Designing a minibinder against a PadR family regulator

The target is a PadR family transcriptional regulator from the Terrabacteria group.

Target sequence: MARQQDSIESYQVEMRRGVLVMAVLSQLYKPAYGYELVKTLTEKDLPIEGNTIYPLLRRLEGQGLLKSDWNTDQAKPRKFYMITAQGKKLHARMKDYWYRSIANVHDLLENQNDK

Starting binder sequence: SSEEEEEDLDGLMELKYNAQEAIKELEENGEEALEEIKKEAKEIIKILKLYLGDKFPVEPSAVDGMSEEELEYFMKKLYEYIEYLLNQ

Predicted structure:
């Protein structure tokens, strides 16, 4: 059983937060509900709670990166989200920056200043 | 079973966190947020009426004339009610 007091765990949380928007946008090229995003991200070791995912979705919609609607075909309404054209453009630029960042950080890690 | 409960509660969880964020936005931005939050309040009301039918007799138009202070109080009551529904 993992302990909650591990300092590496707190840094892992910070690292995951840095990629969360990009990961969420990547999963909304097709419509999805909040609970489905939680499931998908958790399966990829990017666990997220309701108190983070639902406010994030609201914020991204307010920024024009997502659109949403309610599905009322079932007994219990659920809100689905999908990426907009503006969101796709931003997501593509975020991916480009991310891959460049990976390469740059890799270089730094391979060239530590410990000599 | 746990997946079915998460699916079944997804809409109410959405409404809860949207109400909570709307309250924060009113507290931080005041009058500037007023009309946007009225629009969101109407959405919450419409969805609650789908969940509850006649048991939720509030009309979306109820928010049209509200001041910032009235809307903040109303949104806090919506949040409390959604919390109650989730704990049933």
């Amino acid at each position: 059983m993992a302990r909650q007091q591990d300092s590496i765990e707190s840094y892992q949380v910070e690292m995951r937060r840095g990629v969360l928007v990009m990961a969420v946008l990547s999963q909304l090229y097709k419509p999805a509900y909040g609970y489905e995003l939680v499931k998908t991200l958790t399966e990829k070791d990017l666990p997220i709670e309701g108190n983070t995912i639902y406010p994030l979705l609201r914020r991204l919609e307010g920024q024009g990166l997502l659109k949403s609607d309610w599905n009322t075909d079932q007994a219990k309404p659920r809100k689905f989200y999908m990426i907009t054209a503006q969101g796709k453009k931003l997501h593509a630029r975020m991916k480009d920056y991310w891959y460049r960042s990976i390469a740059n950080v890799h270089d730094l890690l391979e060239n530590q200043n410990d000599k | 079973s746990s997946e079915e409960e998460e699916e079944d509660l997804d809409g109410l969880m959405e409404l809860k966190y949207n109400a909570q964020e709307a309250i924060k936005e009113l507290e931080e931005n005041g009058e500037e947020a007023l009309e946007e939050i009225k629009k969101e309040a109407k959405e919450i009301i419409k969805i609650l009426k789908l969940y509850l039918g006649d048991k939720f007799p509030v009309e979306p138009s109820a928010v049209d004339g509200m001041s910032e202070e009235e809307l903040e109080y109303f949104m806090k009551k919506l949040y409390e009610y959604i919390e109650y529904l989730l704990n049933q």

Every structure here, and every judgment of stronger, weaker or unchanged binding, is computed rather than measured.

1. We begin with E6L, Y17T and A22G in the binder's first helix. Y17 lies against target G50, N51, Y54 and P55, while E6 and A22 graze target Y35 and R58, respectively. Predicted binding improves, and all three mutations are kept. L6 nestles against target Y35, V38 and Y54, and T17 meets target Y54, P55 and R58. Leucine plausibly suits that hydrophobic patch better than glutamate, though its effect is not isolated.

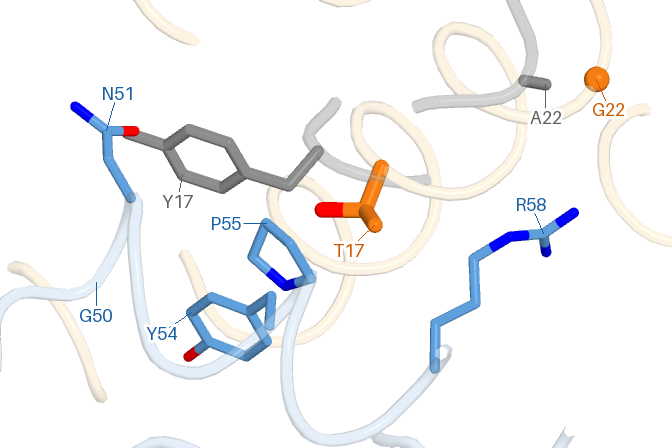
Y17T and A22G near target Y54, P55 and R58, with old side chains gray, new ones orange and target residues blue. These views use one predicted model apiece and draw its polar contacts as dashes; the text counts only contacts that most of the models share.

2. Next come D8E, E14T and E25D, in the same helix. D8 brushes target K76, E14 touches target Y54, W70, K79 and Y81, and E25 has no lasting partner. The predicted effect is stronger binding, making this the best design so far. E8 and D25 form salt bridges with target K76 and R58, respectively, while T14 keeps only target W70 and K79. Better charge pairing may explain the gain.

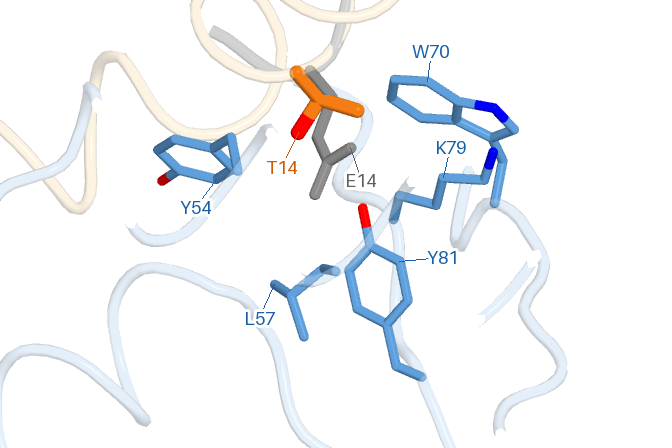
E14T beside target Y54, W70, K79 and Y81.

3. This round tries N18T, I47M and E69K. Only I47, in the second helix, has substantial contacts, with target W70 and P77. Predicted binding is indistinguishable from the best design so far, which stays. M47 also reaches target T72, T18 skims target R58, and K69 remains outside the interface. Either hydrophobic side chain seems acceptable at binder position 47.

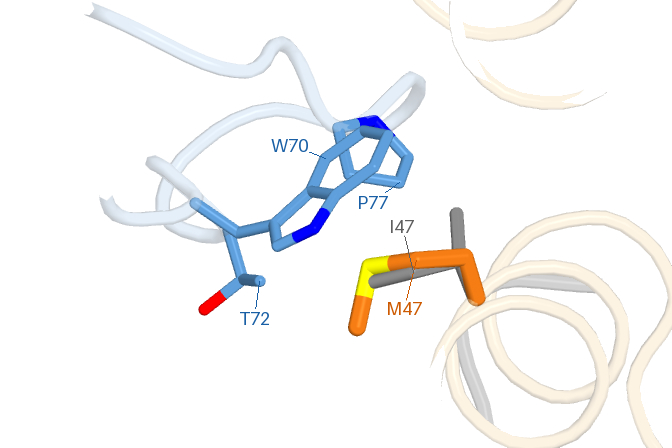
I47M beside target W70, T72 and P77.

4. Consider E3D, E8Y and E40W. These glutamates pair with target K39, K76 and R58, respectively. The mutations greatly weaken predicted binding and are dropped. The shorter D3 loses its partner, Y8 only grazes target K76, and W40 rests against target R58. Losing these salt bridges is a likely cause.

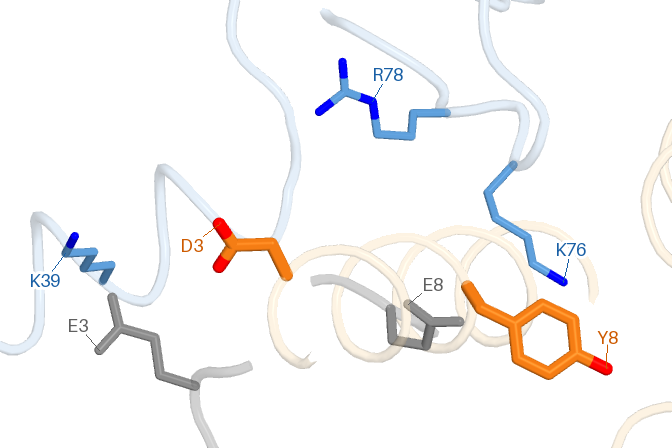
E8Y and E3D near target K39, K76 and R78.

5. Now take L6F, E7N and E43M. L6 occupies the hydrophobic patch, and E7 hydrogen-bonds to target Y35. E43, in the second helix, hydrogen-bonds to target W70 and pairs with target K79. Modelled binding worsens sharply, so none is kept. F6 retains only target Y35, N7 turns to target Q74 and R78, and M43 touches target W70 without polar bonds. Poorer fit and lost charge pairing may both contribute.

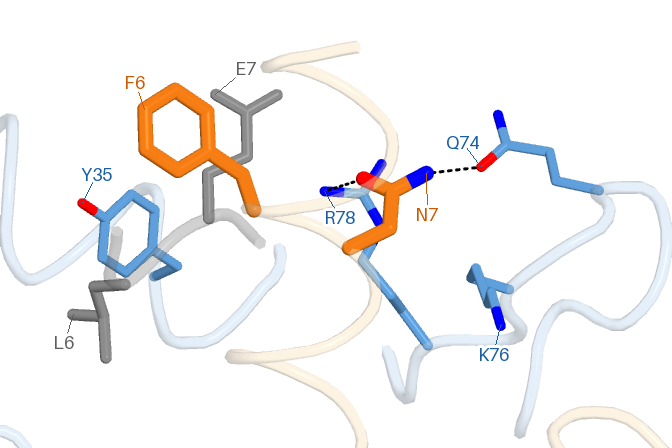
E7N and L6F near target Y35, Q74 and R78, with the old binder overlaid on the new pose.

6. Here L6F accompanies D10N and E43A. L6 and E43 start as before, and D10, in the first helix, hydrogen-bonds to target Y54 and the backbone of target Y35. Much weaker binding is predicted, and the set is discarded. The binder shifts, N10 bonds to target Y81 instead, and A43 loses contact. F6 covers the patch this time, which suggests that the missing carboxylates matter.

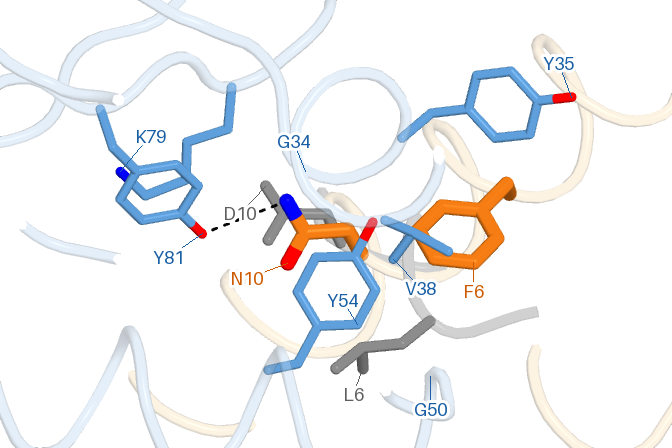
D10N and L6F near target Y35, V38, Y54 and Y81, with the old binder overlaid on the new pose.

7. T14E and T17Y restore starting residues, alongside E59D in a loop without steady target contacts. T14 touches target W70 and K79, and T17 touches target Y54 and P55. The variant is predicted to bind about as tightly as the best design so far, which stands. E14 regains target Y54 and Y81, and Y17 regains target G50 and N51. Extra contact need not help, and the earlier gains may owe more to the other mutations than to the threonines.

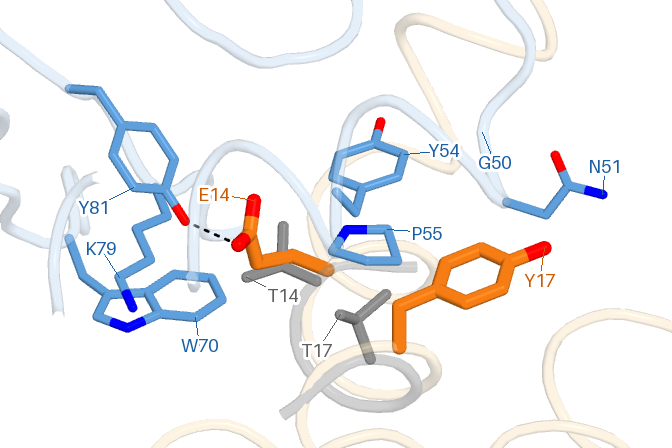
T14E and T17Y near target N51, Y54, W70 and Y81.

8. E3H, E8I and D25S replace first-helix partners of target K39, K76 and R58. They weaken computed binding severely and are set aside. H3 and S25 have no stable partners, while I8 touches target K76 without a salt bridge. As in round 4, these basic target residues appear to favor acidic neighbors.

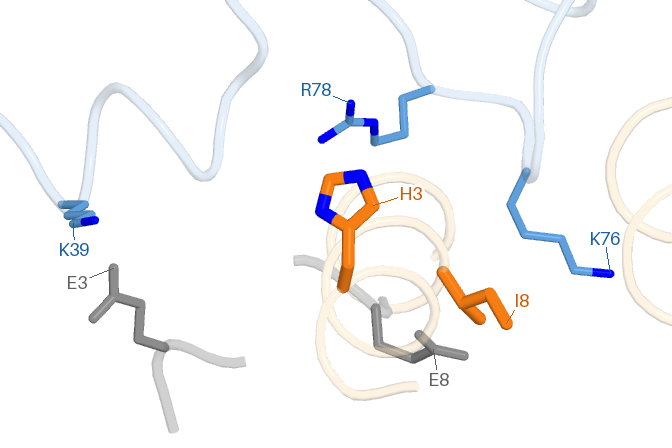
E8I and E3H near target K39, K76 and R78.

9. Next are E8F, G11K and L15I, in the first helix. E8 pairs with target K76, G11 lies just within reach of target W70 and P77, and L15 leans on target W70. Predicted binding worsens greatly, and the mutations are dropped. No reliable bound arrangement emerges, so contacts cannot explain this. One possibility is that lysine brings bulk and positive charge into a tight, basic neighborhood.

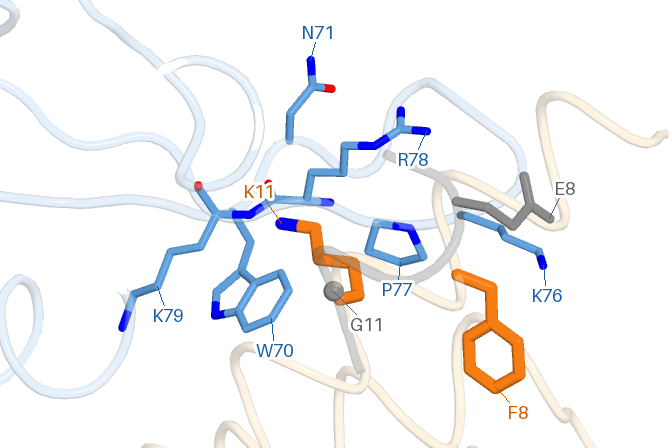
G11K and E8F near target W70, K76 and P77, with the variant overlaid on the earlier pose.

10. T14Y, L15W and T17W put aromatics midway along the first helix. T14 and L15 contact target W70, and T17 contacts target Y54 and P55. The predicted effect is far weaker binding, so none carries forward. All three aromatics find target contacts, but binder L6 leaves target Y35 and V38. Their combined bulk may disturb how the helix sits.

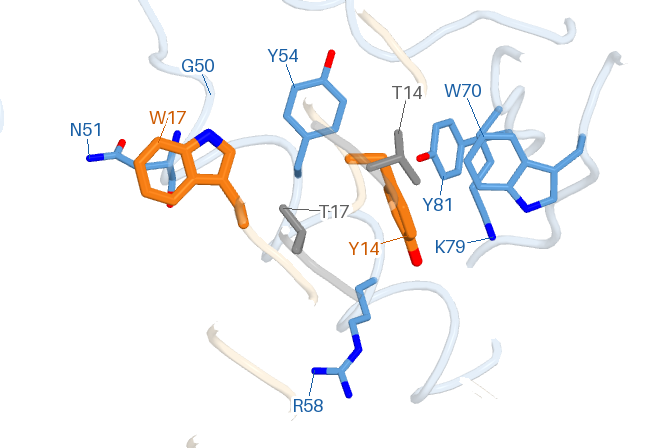
T14Y and T17W near target N51, Y54, W70 and Y81.

11. Consider E3I, E43G and I47W. E3 pairs with target K39, E43 bonds to target W70 and K79, and I47 lies against target W70 and P77. Binding is predicted to be much looser than for the best design so far, which remains. The variant's placement is uncertain, leaving its contacts unknown. Lost charges, or a helix destabilized by glycine, could be responsible.

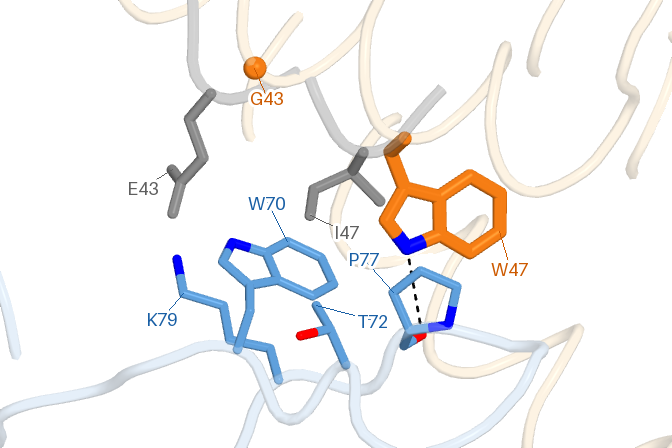
I47W and E43G near target W70, P77 and K79.

12. Now come E3Y, D10I and M13Y. E3 pairs with target K39, D10 bonds to target Y35 and Y54, and M13 rests on target Y54. The mutations greatly weaken modelled binding and are discarded. Y3 moves to target Y35, I10 meets target G34, I53 and Y54, and Y13 stays with target Y54. The new packing apparently cannot replace the carboxylates' polar bonds.

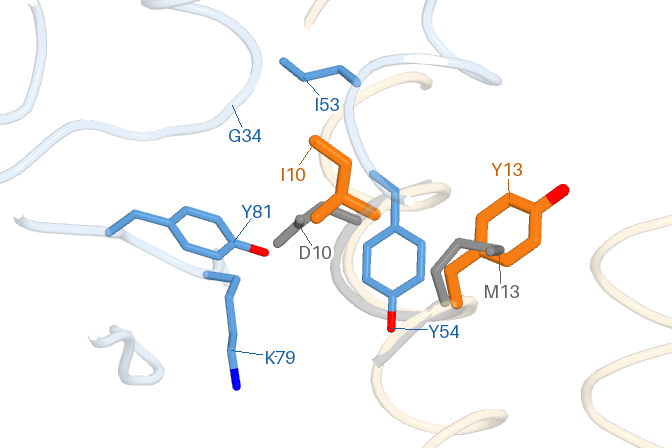
D10I and M13Y near target G34, I53 and Y54, with the old binder overlaid on the new pose.

13. This round combines E8Y, E21Q and E43F. E8 pairs with target K76, E21 lies against target R58, and E43 engages target W70 and K79. Predicted binding falls steeply, and nothing is kept. The complex is too uncertain to read contacts from, but removing negative charge opposite a basic surface is a plausible cause.

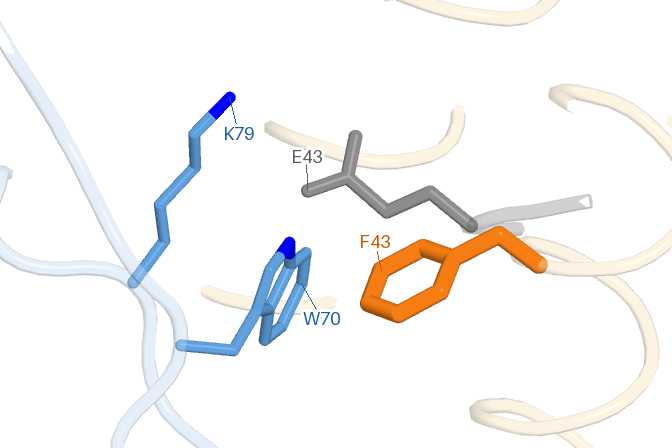
E43F beside target W70 and K79.

14. Take D10L, T17M and E21A, along the first helix. D10 bonds to target Y35 and Y54, T17 touches target Y54 and P55, and E21 touches target R58. The computed effect is much weaker binding, so these are dropped. There is no dependable structure to inspect. Leucine's side chain cannot accept hydrogen bonds as aspartate's does, which may contribute.

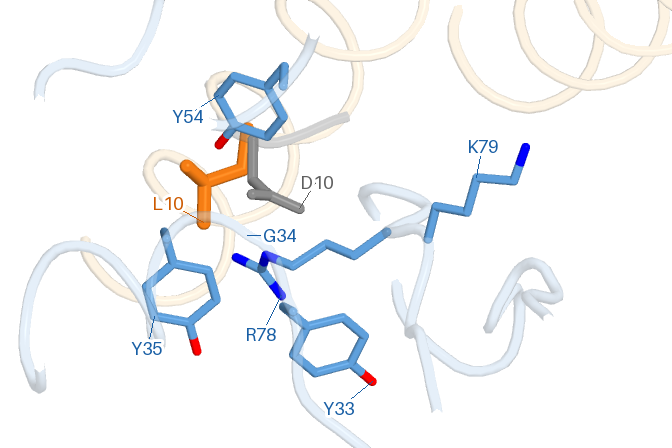
D10L near target Y35, Y54 and R78, with the variant overlaid on the earlier pose.

15. M13Q, E43W and Y51L span both contacting helices. M13 touches target Y54, and E43 bonds to target W70 and K79. Y51 lies against target K76 and P77, hydrogen-bonding to the proline's backbone. Predicted binding is far looser than for the best design so far, which stays. The binder shifts, with Q13 meeting target R58, W43 keeping only target W70, and L51 only target P77. The lost polar bonds may have helped orient it.

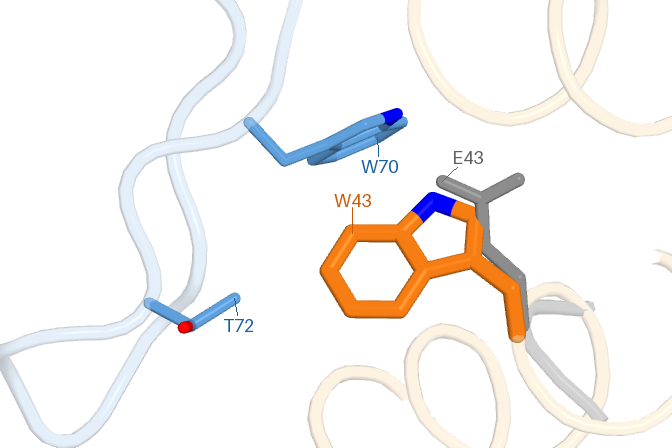
E43W near target W70 and T72, with the old binder overlaid on the new pose.

16. D10E, L15F and K16R each enlarge a first-helix side chain. D10 bonds to target Y35 and Y54, L15 contacts target W70, and K16 brushes target N51. The mutations weaken predicted binding severely and are not kept. The binder cannot be placed with confidence, so the cause is unclear. Glutamate preserves the charge at binder position 10 but may be too long.

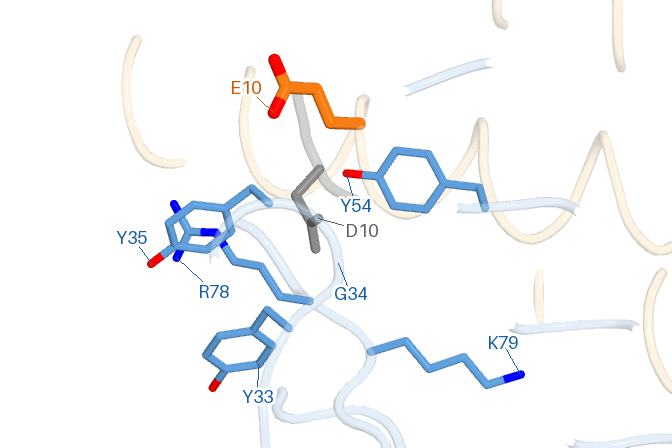
D10E near target Y35, Y54 and R78, with the variant overlaid on the earlier pose.

The best design overall comes from round 2 and carries E6L, D8E, E14T, Y17T, A22G and E25D. It is predicted to bind better than the start, with a confidently modelled interface.

Final binder sequence: SSEEELEELDGLMTLKTNAQEGIKDLEENGEEALEEIKKEAKEIIKILKLYLGDKFPVEPSAVDGMSEEELEYFMKKLYEYIEYLLNQ

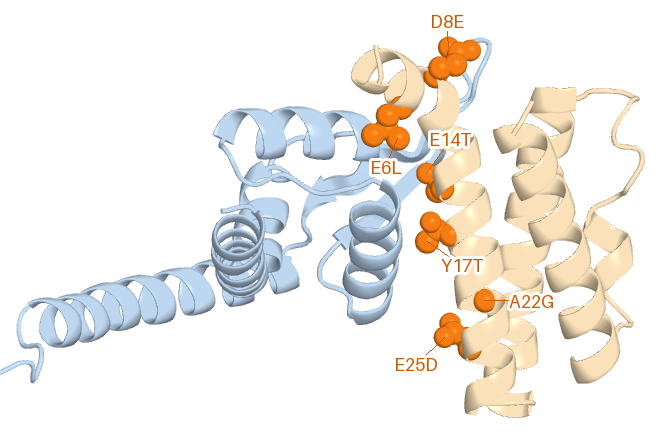
The whole final complex, with the target pale blue, the binder pale orange and side chains that differ from the start as orange spheres.

The predictions favor acidic side chains around a modest hydrophobic contact surface, although mutations always came in groups, so each position's preference is an inference. Binder E3, E8 and E43 pair with target K39, K76 and K79, respectively, and binder D25 and E40 with target R58. Aspartate is favored at binder position 10, where it hydrogen-bonds to target Y54 and the Y35 backbone. Every variant that replaces D10 or E43 is predicted to bind far more weakly.

For packing, the predictions favor leucine at binder position 6, against target Y35, V38 and Y54, with binder M13 also on that last tyrosine. Binder L15, I47, L50 and Y51 cover the region around target W70 and P77, and Y51 adds a hydrogen bond to the target backbone. Binder positions 14 and 17 tolerate either two threonines or glutamate with tyrosine, and position 47 tolerates methionine. The predictions argue against trading paired acids for neutral or hydrophobic groups, loading binder positions 14, 15 and 17 with aromatics together and, more tentatively, putting a large basic residue at binder position 11.